Interviewer: An arginine stands at the end of a helix on our target, a bacterial protein with a dinitrogenase iron-molybdenum cofactor biosynthesis domain, and an antibody Fv sits against it.

The target sequence: MNPLIAVTSQNRKTVTSHAGLCRKFWLYPIENGMPGERRLVELAKDESFRATPGGLPAALTGITAFISQGMGQGMLMRLQRMGVQGWITAEADPDAAVQAFLRGEASAQPEEHGPEQDHDHEDEDED

The starting Fv: VH: EVQLQQSGPELVKPGASVKISCKASGYTFTNYAMHWVKQSHGKSLEWVGYTSAFFGITGYNQKFKSKATLTLDNSSRTAYMELRSLTSEDSAVYYCVRGRNPGIGMNAGYWGQGTTLTVSS VL: DIKMTQSPSSMYASLGERVTITCKASQGDSSTLSWFQQKPGKSPKTLIYRADRLEDGVPSRFSGSGSGQDYSLTISSLEYEDMGIYYCLQRDILTATFGAGTKLELK

Predicted complex (target, then binder):
Amino acid sequence: MNPLIAVTSQNRKTVTSHAGLCRKFWLYPIENGMPGERRLVELAKDESFRATPGGLPAALTGITAFISQGMGQGMLMRLQRMGVQGWITAEADPDAAVQAFLRGEASAQPEEHGPEQDHDHEDEDED
Amino acid sequence: EVQLQQSGPELVKPGASVKISCKASGYTFTNYAMHWVKQSHGKSLEWVGYTSAFFGITGYNQKFKSKATLTLDNSSRTAYMELRSLTSEDSAVYYCVRGRNPGIGMNAGYWGQGTTLTVSS
Amino acid sequence: DIKMTQSPSSMYASLGERVTITCKASQGDSSTLSWFQQKPGKSPKTLIYRADRLEDGVPSRFSGSGSGQDYSLTISSLEYEDMGIYYCLQRDILTATFGAGTKLELK
């Protein structure tokens, strides 16, 4: 079974700057240590990290790593609990982010309170 | 406090096999790939390959694919390199090396003390 | 496979001299280029990663530079404890190649 890496990509072109709001992800199977052909997945409206406390949305089942340009400590702890490596990339390109992770580049620091204040202005979901 | 403690020197005859161990401490063993490096004649360094428990994969430099077998024992936090069909060309110091960060690549951060292998008749 | 050309293979230098060691890597970029020091009887130790970033605890007299194929390690003022063998390493996900090494000896 091939390891699977998820990369946040709300616009399908670049890595998303804040993982908690993201609903679209590139999934990269890792074949013999190298990224294979990626596929796009999207969470259903009722499928979210908030709707799956302590776990992962169904669309992300089986991932081994989760990459974004930003995520908070709470997300990192959730991922760790699930045995998933969270990794914060400086790369804007999803392919480049996966390559950098596999090469063993350092993760950036987690957001303490990221753009969550901006979050409240954009999303009216039940918290 | 990352520490990599390798098994002691080996003196073996041509044609034999040897298994070198690397006991790790001070970190979450399964989060980092373990690499192996051969040092010949006190200078020449060659990357042998790696094992990653996190990804469940092992990879080799093509030169060593028929010579070395890399394994892990997660319960004892120990990495192993077995070298088979030994010849004098295999006499070297072998290092285990942990990556600086999670991932696969040889981003060397921490080195074991080395294990000297002497293959002699 | 990455071809590495490291120069010189050995050199003599006096205390206080500026020393420069070079590497040419056929592939990769500065983000994956590292430099190592091996003192006599010791394991190699990382000095520089990402071509120009000093590892913690490495004296500031060491610096790295370069991009593309060409990289240098510089010791601004040689000290006695700097004797040993220096290596560059270029890598990608599934491959890694060390330079042949530069033995640095006191003149």
């Amino acid at each position: 079974m091939n390891p699977l890496i998820a990369v946040t990509s709300q616009n399908r072109k670049t890595v998303t700057s804040h993982a908690g709001l993201c609903r679209k992800f590139w999934l990269y199977p890792i074949e013999n240590g190298m990224p294979g052909e990626r596929r796009l997945v999207e969470l259903a409206k009722d499928e979210s990290f908030r709707a799956t406390p302590g776990g992962l949305p169904a669309a992300l089942t089986g991932i081994t790593a989760f990459i974004s340009q930003g995520m908070g400590q709470g997300m990192l702890m959730r991922l760790q609990r699930m045995g998933v490596q969270g990794w914060i990339t400086a790369e804007a390109d999803p392919d480049a982010a996966v390559q950098a992770f596999l090469r063993g580049e350092a993760s950036a620091q987690p957001e303490e309170h990221g753009p969550e204040q901006d979050h409240d202005h954009e999303d009216e979901d039940e918290d | 406090e990352v520490q990599l403690q390798q098994s002691g020197p080996e003196l073996v005859k041509p044609g034999a096999s040897v298994k070198i161990s690397c006991k790790a401490s001070g970190y979450t063993f399964t989060n980092y790939a373990m690499h192996w490096v051969k040092q010949s004649h006190g200078k020449s360094l060659e990357w042998v390959g790696y094992t990653s428990a996190f990804f469940g994969i092992t990879g080799y430099n093509q030169k060593f694919k028929s010579k070395a077998t890399l394994t892990l024992d997660n319960s004892s936090r120990t990495a192993y390199m077995e070298l088979r069909s030994l010849t004098s060309e295999d006499s070297a110091v072998y290092y285990c090396v942990r990556g600086r960060n999670p991932g696969i690549g040889m981003n060397a951060g921490y080195w074991g003390q080395g294990t000297t292998l002497t293959v002699s008749s | 496979d990455i071809k590495m050309t490291q120069s010189p293979s050995s050199m003599y230098a006096s205390l206080g001299e500026r020393v420069t060691i070079t590497c040419k890597a056929s592939q990769g970029d500065s983000s994956t280029l590292s430099w190592f020091q091996q003192k006599p009887g010791k394991s190699p130790k990382t000095l520089i990663y990402r071509a120009d970033r000093l590892e913690d605890g490495v004296p500031s007299r060491f610096s790295g530079s370069g991009s593309g194929q060409d990289y240098s390690l510089t010791i601004s003022s040689l000290e006695y404890e700097d004797m040993g063998i220096y290596y560059c390493l270029q890598r990608d996900i599934l491959t890694a190649t060390f330079g042949a090494g530069t033995k640095l000896e006191l003149k």

How should we read what follows?

Designer: Every structure and outcome is a prediction, with no binding measurements behind it. Numbering is sequential along each chain. Antibody residues carry VH or VL, and unlabelled ones, like that arginine, R103, are the target's. Each round edits the incumbent, the best design so far.

Interviewer: We begin with VL D92R, in CDR-L3, where the aspartate grazes R103. What happens?

Designer: Predicted affinity decreases sharply, and the model finds no reliable pose. Putting a positive charge beside R103 probably causes repulsion.

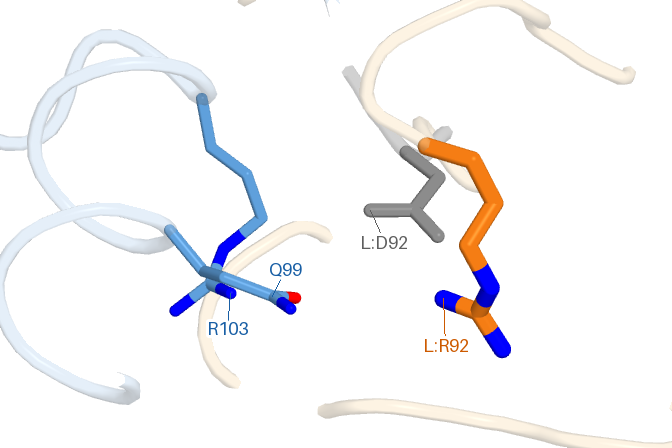
VL D92R near target Q99 and R103, with the old side chain gray, the new one orange and target residues blue. Dashes in these pictures mark polar contacts in a single prediction; the text follows the consensus of the predictions, so the two can differ.

Interviewer: Next is VH N101L + VL I93F. The CDR-H3 asparagine hydrogen-bonds to the G104 backbone and lies against G104, E105 and A106. The isoleucine contacts M34, Q99, L102 and R103.

Designer: The pair comes out far behind in the prediction, without a dependable pose. A lost hydrogen bond or an oversized ring could be responsible, but this round cannot separate them.

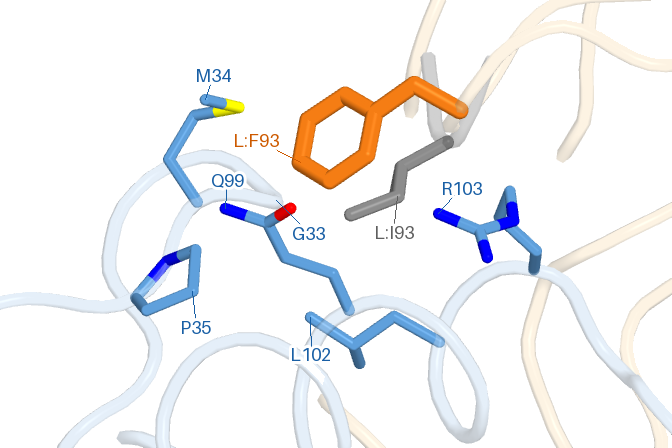
VL I93F with target M34, Q99, L102 and R103.

Interviewer: What about VL R53K + VL R91H? The first arginine has no stable contact. The second hydrogen-bonds to the R103 backbone and forms a salt bridge with E105.

Designer: Predicted affinity increases, and this becomes the incumbent. VL H91 keeps the hydrogen bond and loses the salt bridge, while VL K53 makes no lasting contact. That bridge seems dispensable, though the contacts don't explain the gain.

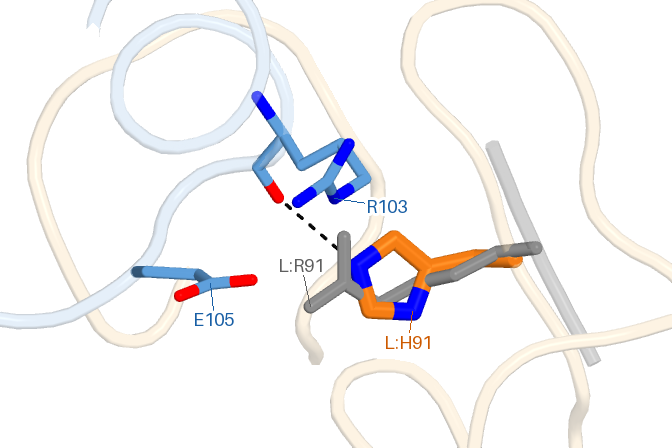
VL R91H with target R103 and E105.

Interviewer: Now VH F54N + VL L94F. The CDR-H2 phenylalanine rests on T64 and Q85, and the leucine on G33 and M34.

Designer: By the model, this is much less likely to bind, and its placement is uncertain. One edit removes nonpolar surface and the other adds bulk. Either might disturb the fit.

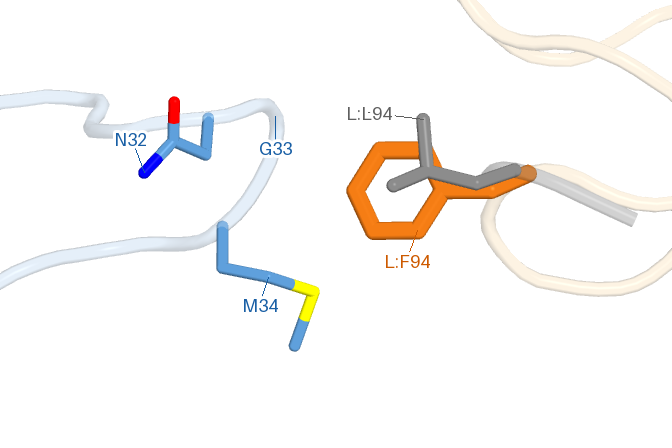
VL L94F with target N32, G33 and M34.

Interviewer: And VH N107L + VL D92E? The asparagine hydrogen-bonds to the G104 backbone, and the aspartate now leans on R103.

Designer: They are predicted to be very damaging. VH L107 has no steady contact, and VL E92 only brushes R103. Elsewhere VL D29 gains a salt bridge to R103, but VH F54 leaves T64 and VH F55 leaves L102. Leucine's side chain cannot hydrogen-bond, which may matter, although the longer acid could share the blame.

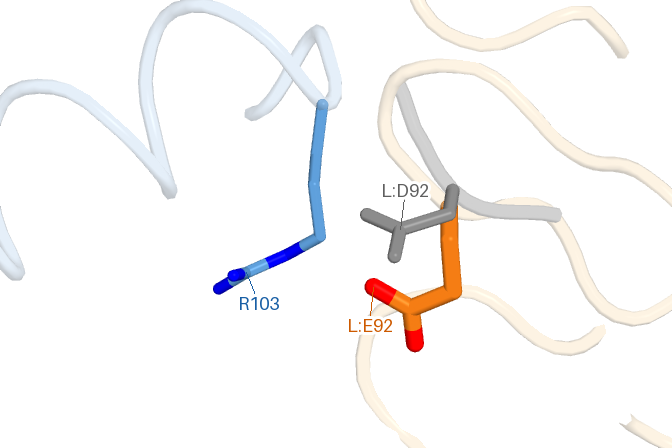
VL D92E with target R103.

Interviewer: Take VH G103P + VH G105F, both in CDR-H3. The first glycine skims F101, L102 and G104. The second shares a backbone hydrogen bond with L102.

Designer: Predicted affinity drops steeply, and no convincing pose remains. Glycine allows close approach and unusual backbone angles, so a rigid proline or a large ring may stop this loop from meeting the target's backbone.

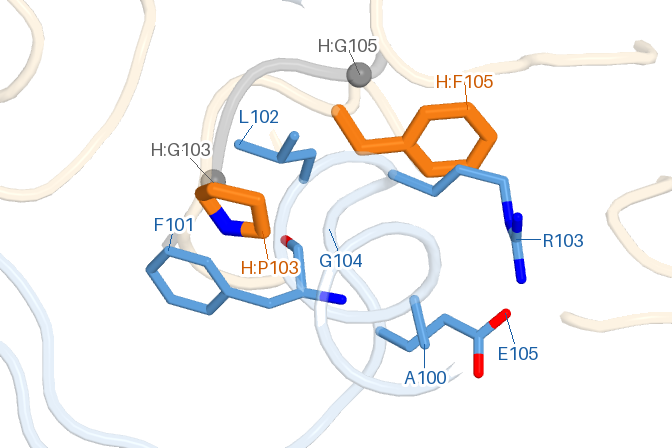
VH G103P + VH G105F, laid onto the earlier pose, with target F101, L102, R103 and G104.

Interviewer: How does VH F54L fare, replacing the ring against T64 and Q85?

Designer: It is predicted to be advantageous and takes over as incumbent. Leucine keeps those contacts, and neighbouring VH F55 now reaches I5. A smaller side chain that stays hydrophobic may let the neighbour settle deeper.

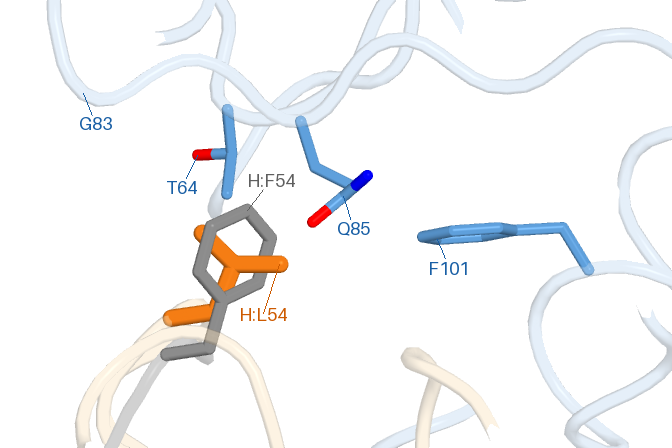
VH F54L with target T64, Q85 and F101.

Interviewer: Then VL R50A, in CDR-L2. That arginine starts out salt-bridged to E105, but only grazes it in the incumbent.

Designer: It is predicted to be tolerated, with about no change, so the incumbent stays. Alanine makes no stable contact, which suggests the arginine contributes little here.

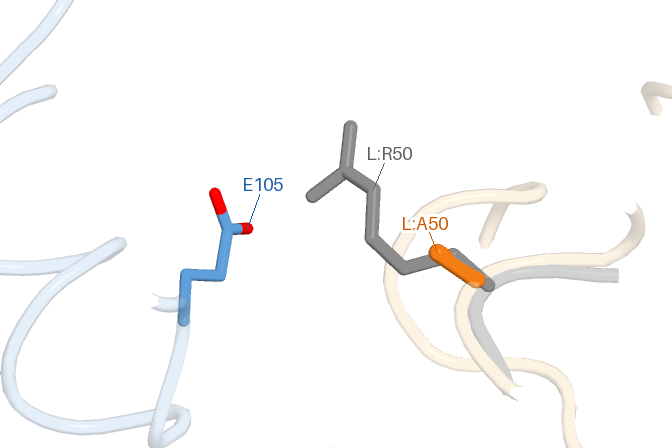
VL R50A with target E105.

Interviewer: What does VH F55Y do? The phenylalanine sits among P3, I5, I30, T64, F101 and L102.

Designer: It falls far behind in the prediction, with no trustworthy pose. This pocket is mostly hydrophobic, and probably offers the added hydroxyl neither room nor a partner.

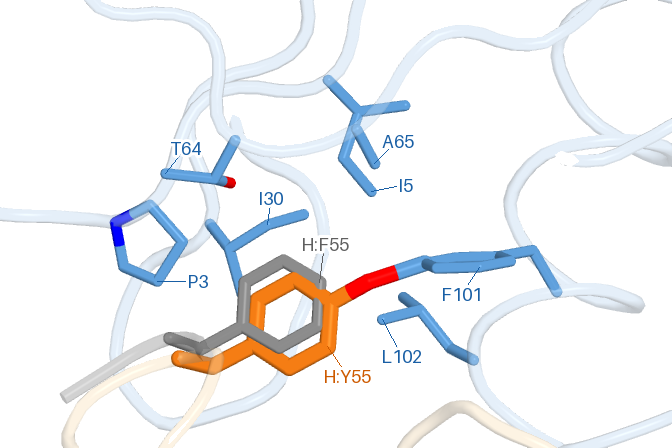
VH F55Y with target P3, I5, I30, T64, F101 and L102.

Interviewer: Consider VH N107R + VL S31N. The asparagine bonds to the G104 backbone, and the CDR-L1 serine hydrogen-bonds to E105.

Designer: Predicted affinity decreases greatly. Both hydrogen bonds go, leaving VH R107 just brushing R103 and G104, and VL N31 just brushing E105. Both replacements of VH N107 lose the G104 bond, so I suspect it matters, though neither comes alone.

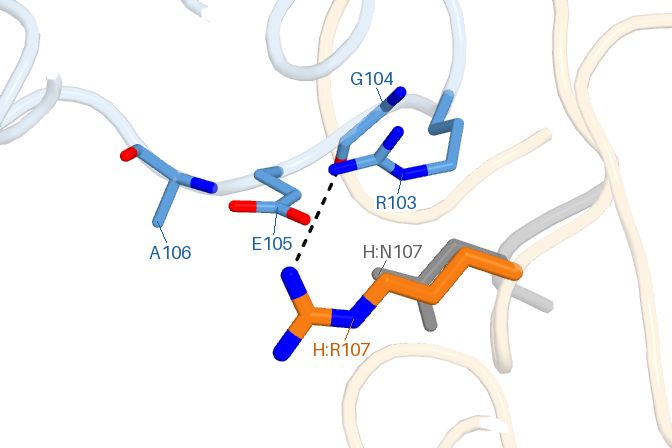
VH N107R with target R103, G104 and E105.

Interviewer: And VH G103E, where the glycine lightly touches F101 and L102?

Designer: The model makes it far less likely to bind and cannot place it with confidence. As with the proline variant, the loop may need glycine's small size or flexibility here.

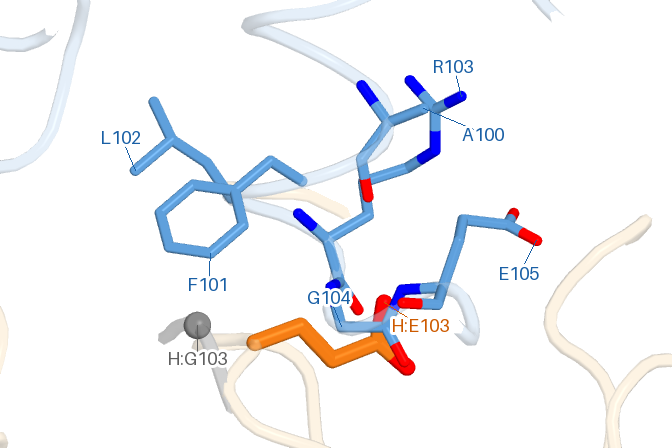
VH G103E, laid onto the earlier pose, with target F101, L102 and G104.

Interviewer: What about VH F55N, replacing the ring in the pocket around I5, F101 and L102?

Designer: That is predicted to be severely damaging. The pose shifts, and the asparagine lies against G83, hydrogen-bonding to its backbone. New contacts form with Q80 and M1, while CDR-H3 loses packing against G33, Q85 and G104. With the tyrosine result, this suggests the pocket needs a fully nonpolar occupant.

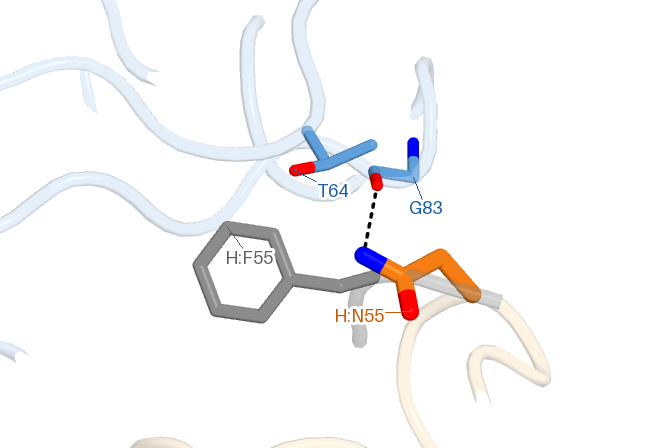
VH F55N with target T64 and G83, the old binder laid onto the new pose.

Interviewer: Next, VH N31Q + VL R50G. The CDR-H1 asparagine grazes Q85, and the arginine grazes E105.

Designer: They come out about level in the prediction, and the incumbent stands. VH Q31 still only skims Q85, and VL G50 has no steady contact. Presumably little is lost or gained at these edges.

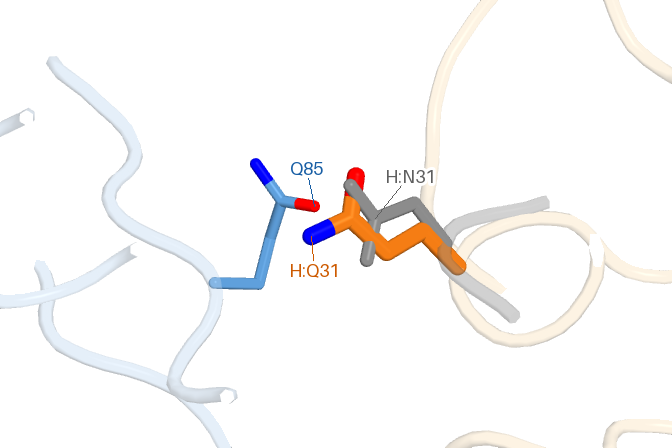
VH N31Q with target Q85.

Interviewer: What happens with VL I93F alone? The isoleucine lies against M34, Q99, L102 and R103.

Designer: Predicted affinity falls a long way. The ring keeps M34, Q99 and L102 and reaches G33 and P35, but loses R103. Isoleucine's compact, branched shape probably fits better. This edit could be enough to explain the earlier result with VH N101L.

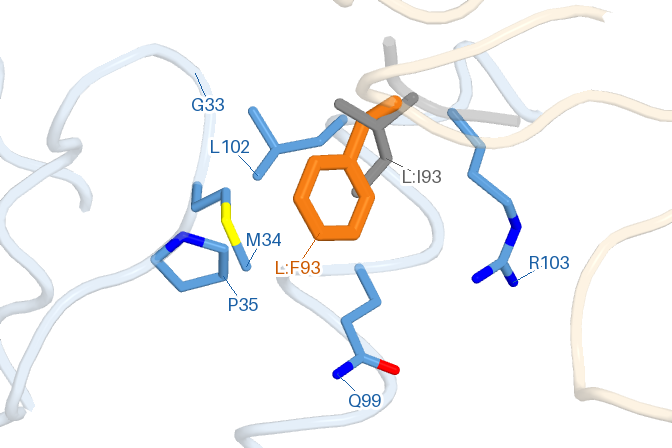
VL I93F with target G33, M34, P35, Q99, L102 and R103.

Interviewer: Now VH N31S + VH N101G + VL S31Y + VL L94G. In order, the old residues graze Q85, bond to the G104 backbone while lying along G104 to A106, hydrogen-bond to E105, and rest on G33 and M34.

Designer: The set comes out ahead in the prediction and becomes the incumbent. VH S31 hydrogen-bonds to Q85, and VH G101 bonds to G104 through its own backbone. VL Y31 and VL G94 make no lasting contact. VH P102 gains W87 and F101, and VH N107 packs against G104, while VH I104 loses its packing on L102 and VL I93 loses Q99. CDR-H3 may seat better with the glycine, but no single edit can take the credit.

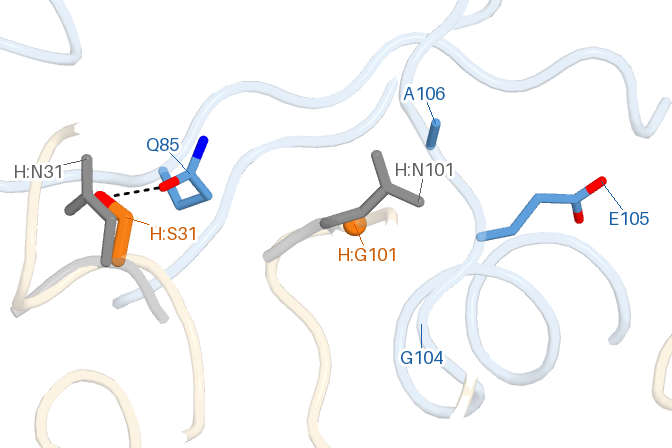
VH N101G + VH N31S with target Q85, G104, E105 and A106.

Interviewer: Which design is best overall?

Designer: That one, with a confidently modelled interface and predicted affinity far above the start. It carries VH N31S + VH F54L + VH N101G + VL S31Y + VL R53K + VL R91H + VL L94G.

Its sequence: VH: EVQLQQSGPELVKPGASVKISCKASGYTFTSYAMHWVKQSHGKSLEWVGYTSALFGITGYNQKFKSKATLTLDNSSRTAYMELRSLTSEDSAVYYCVRGRGPGIGMNAGYWGQGTTLTVSS VL: DIKMTQSPSSMYASLGERVTITCKASQGDSYTLSWFQQKPGKSPKTLIYRADKLEDGVPSRFSGSGSGQDYSLTISSLEYEDMGIYYCLQHDIGTATFGAGTKLELK

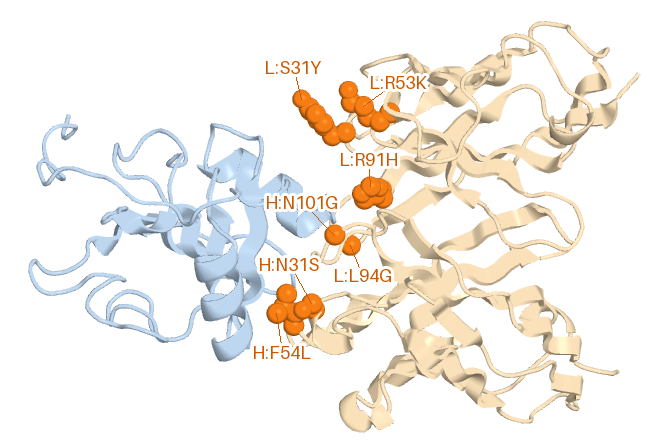
The final complex, target pale blue and binder pale orange, with side chains that differ from the start as orange spheres.

Interviewer: So what does this target want from a binder?

Designer: The predictions favor phenylalanine at VH 55, in the pocket of P3, I5, I30, F101 and L102, with leucine beside it at VH 54. They favor a CDR-H3 that keeps its glycines and reaches the target's backbone, with VH G101 and VH N107 bonding to G104, and VH I104 and VH G105 to L102.

Around R103, the favored design has salt bridges from VL D29 and VL D92, a backbone hydrogen bond from VL H91, and the compact, nonpolar VL I93. Contacts with E105 look optional, although VL R50 ends up salt-bridged to it.

The predictions argue against polar groups at VH 55, replacing the glycine at VH 103, a bulky ring at VL 93 and a positive charge at VL 92.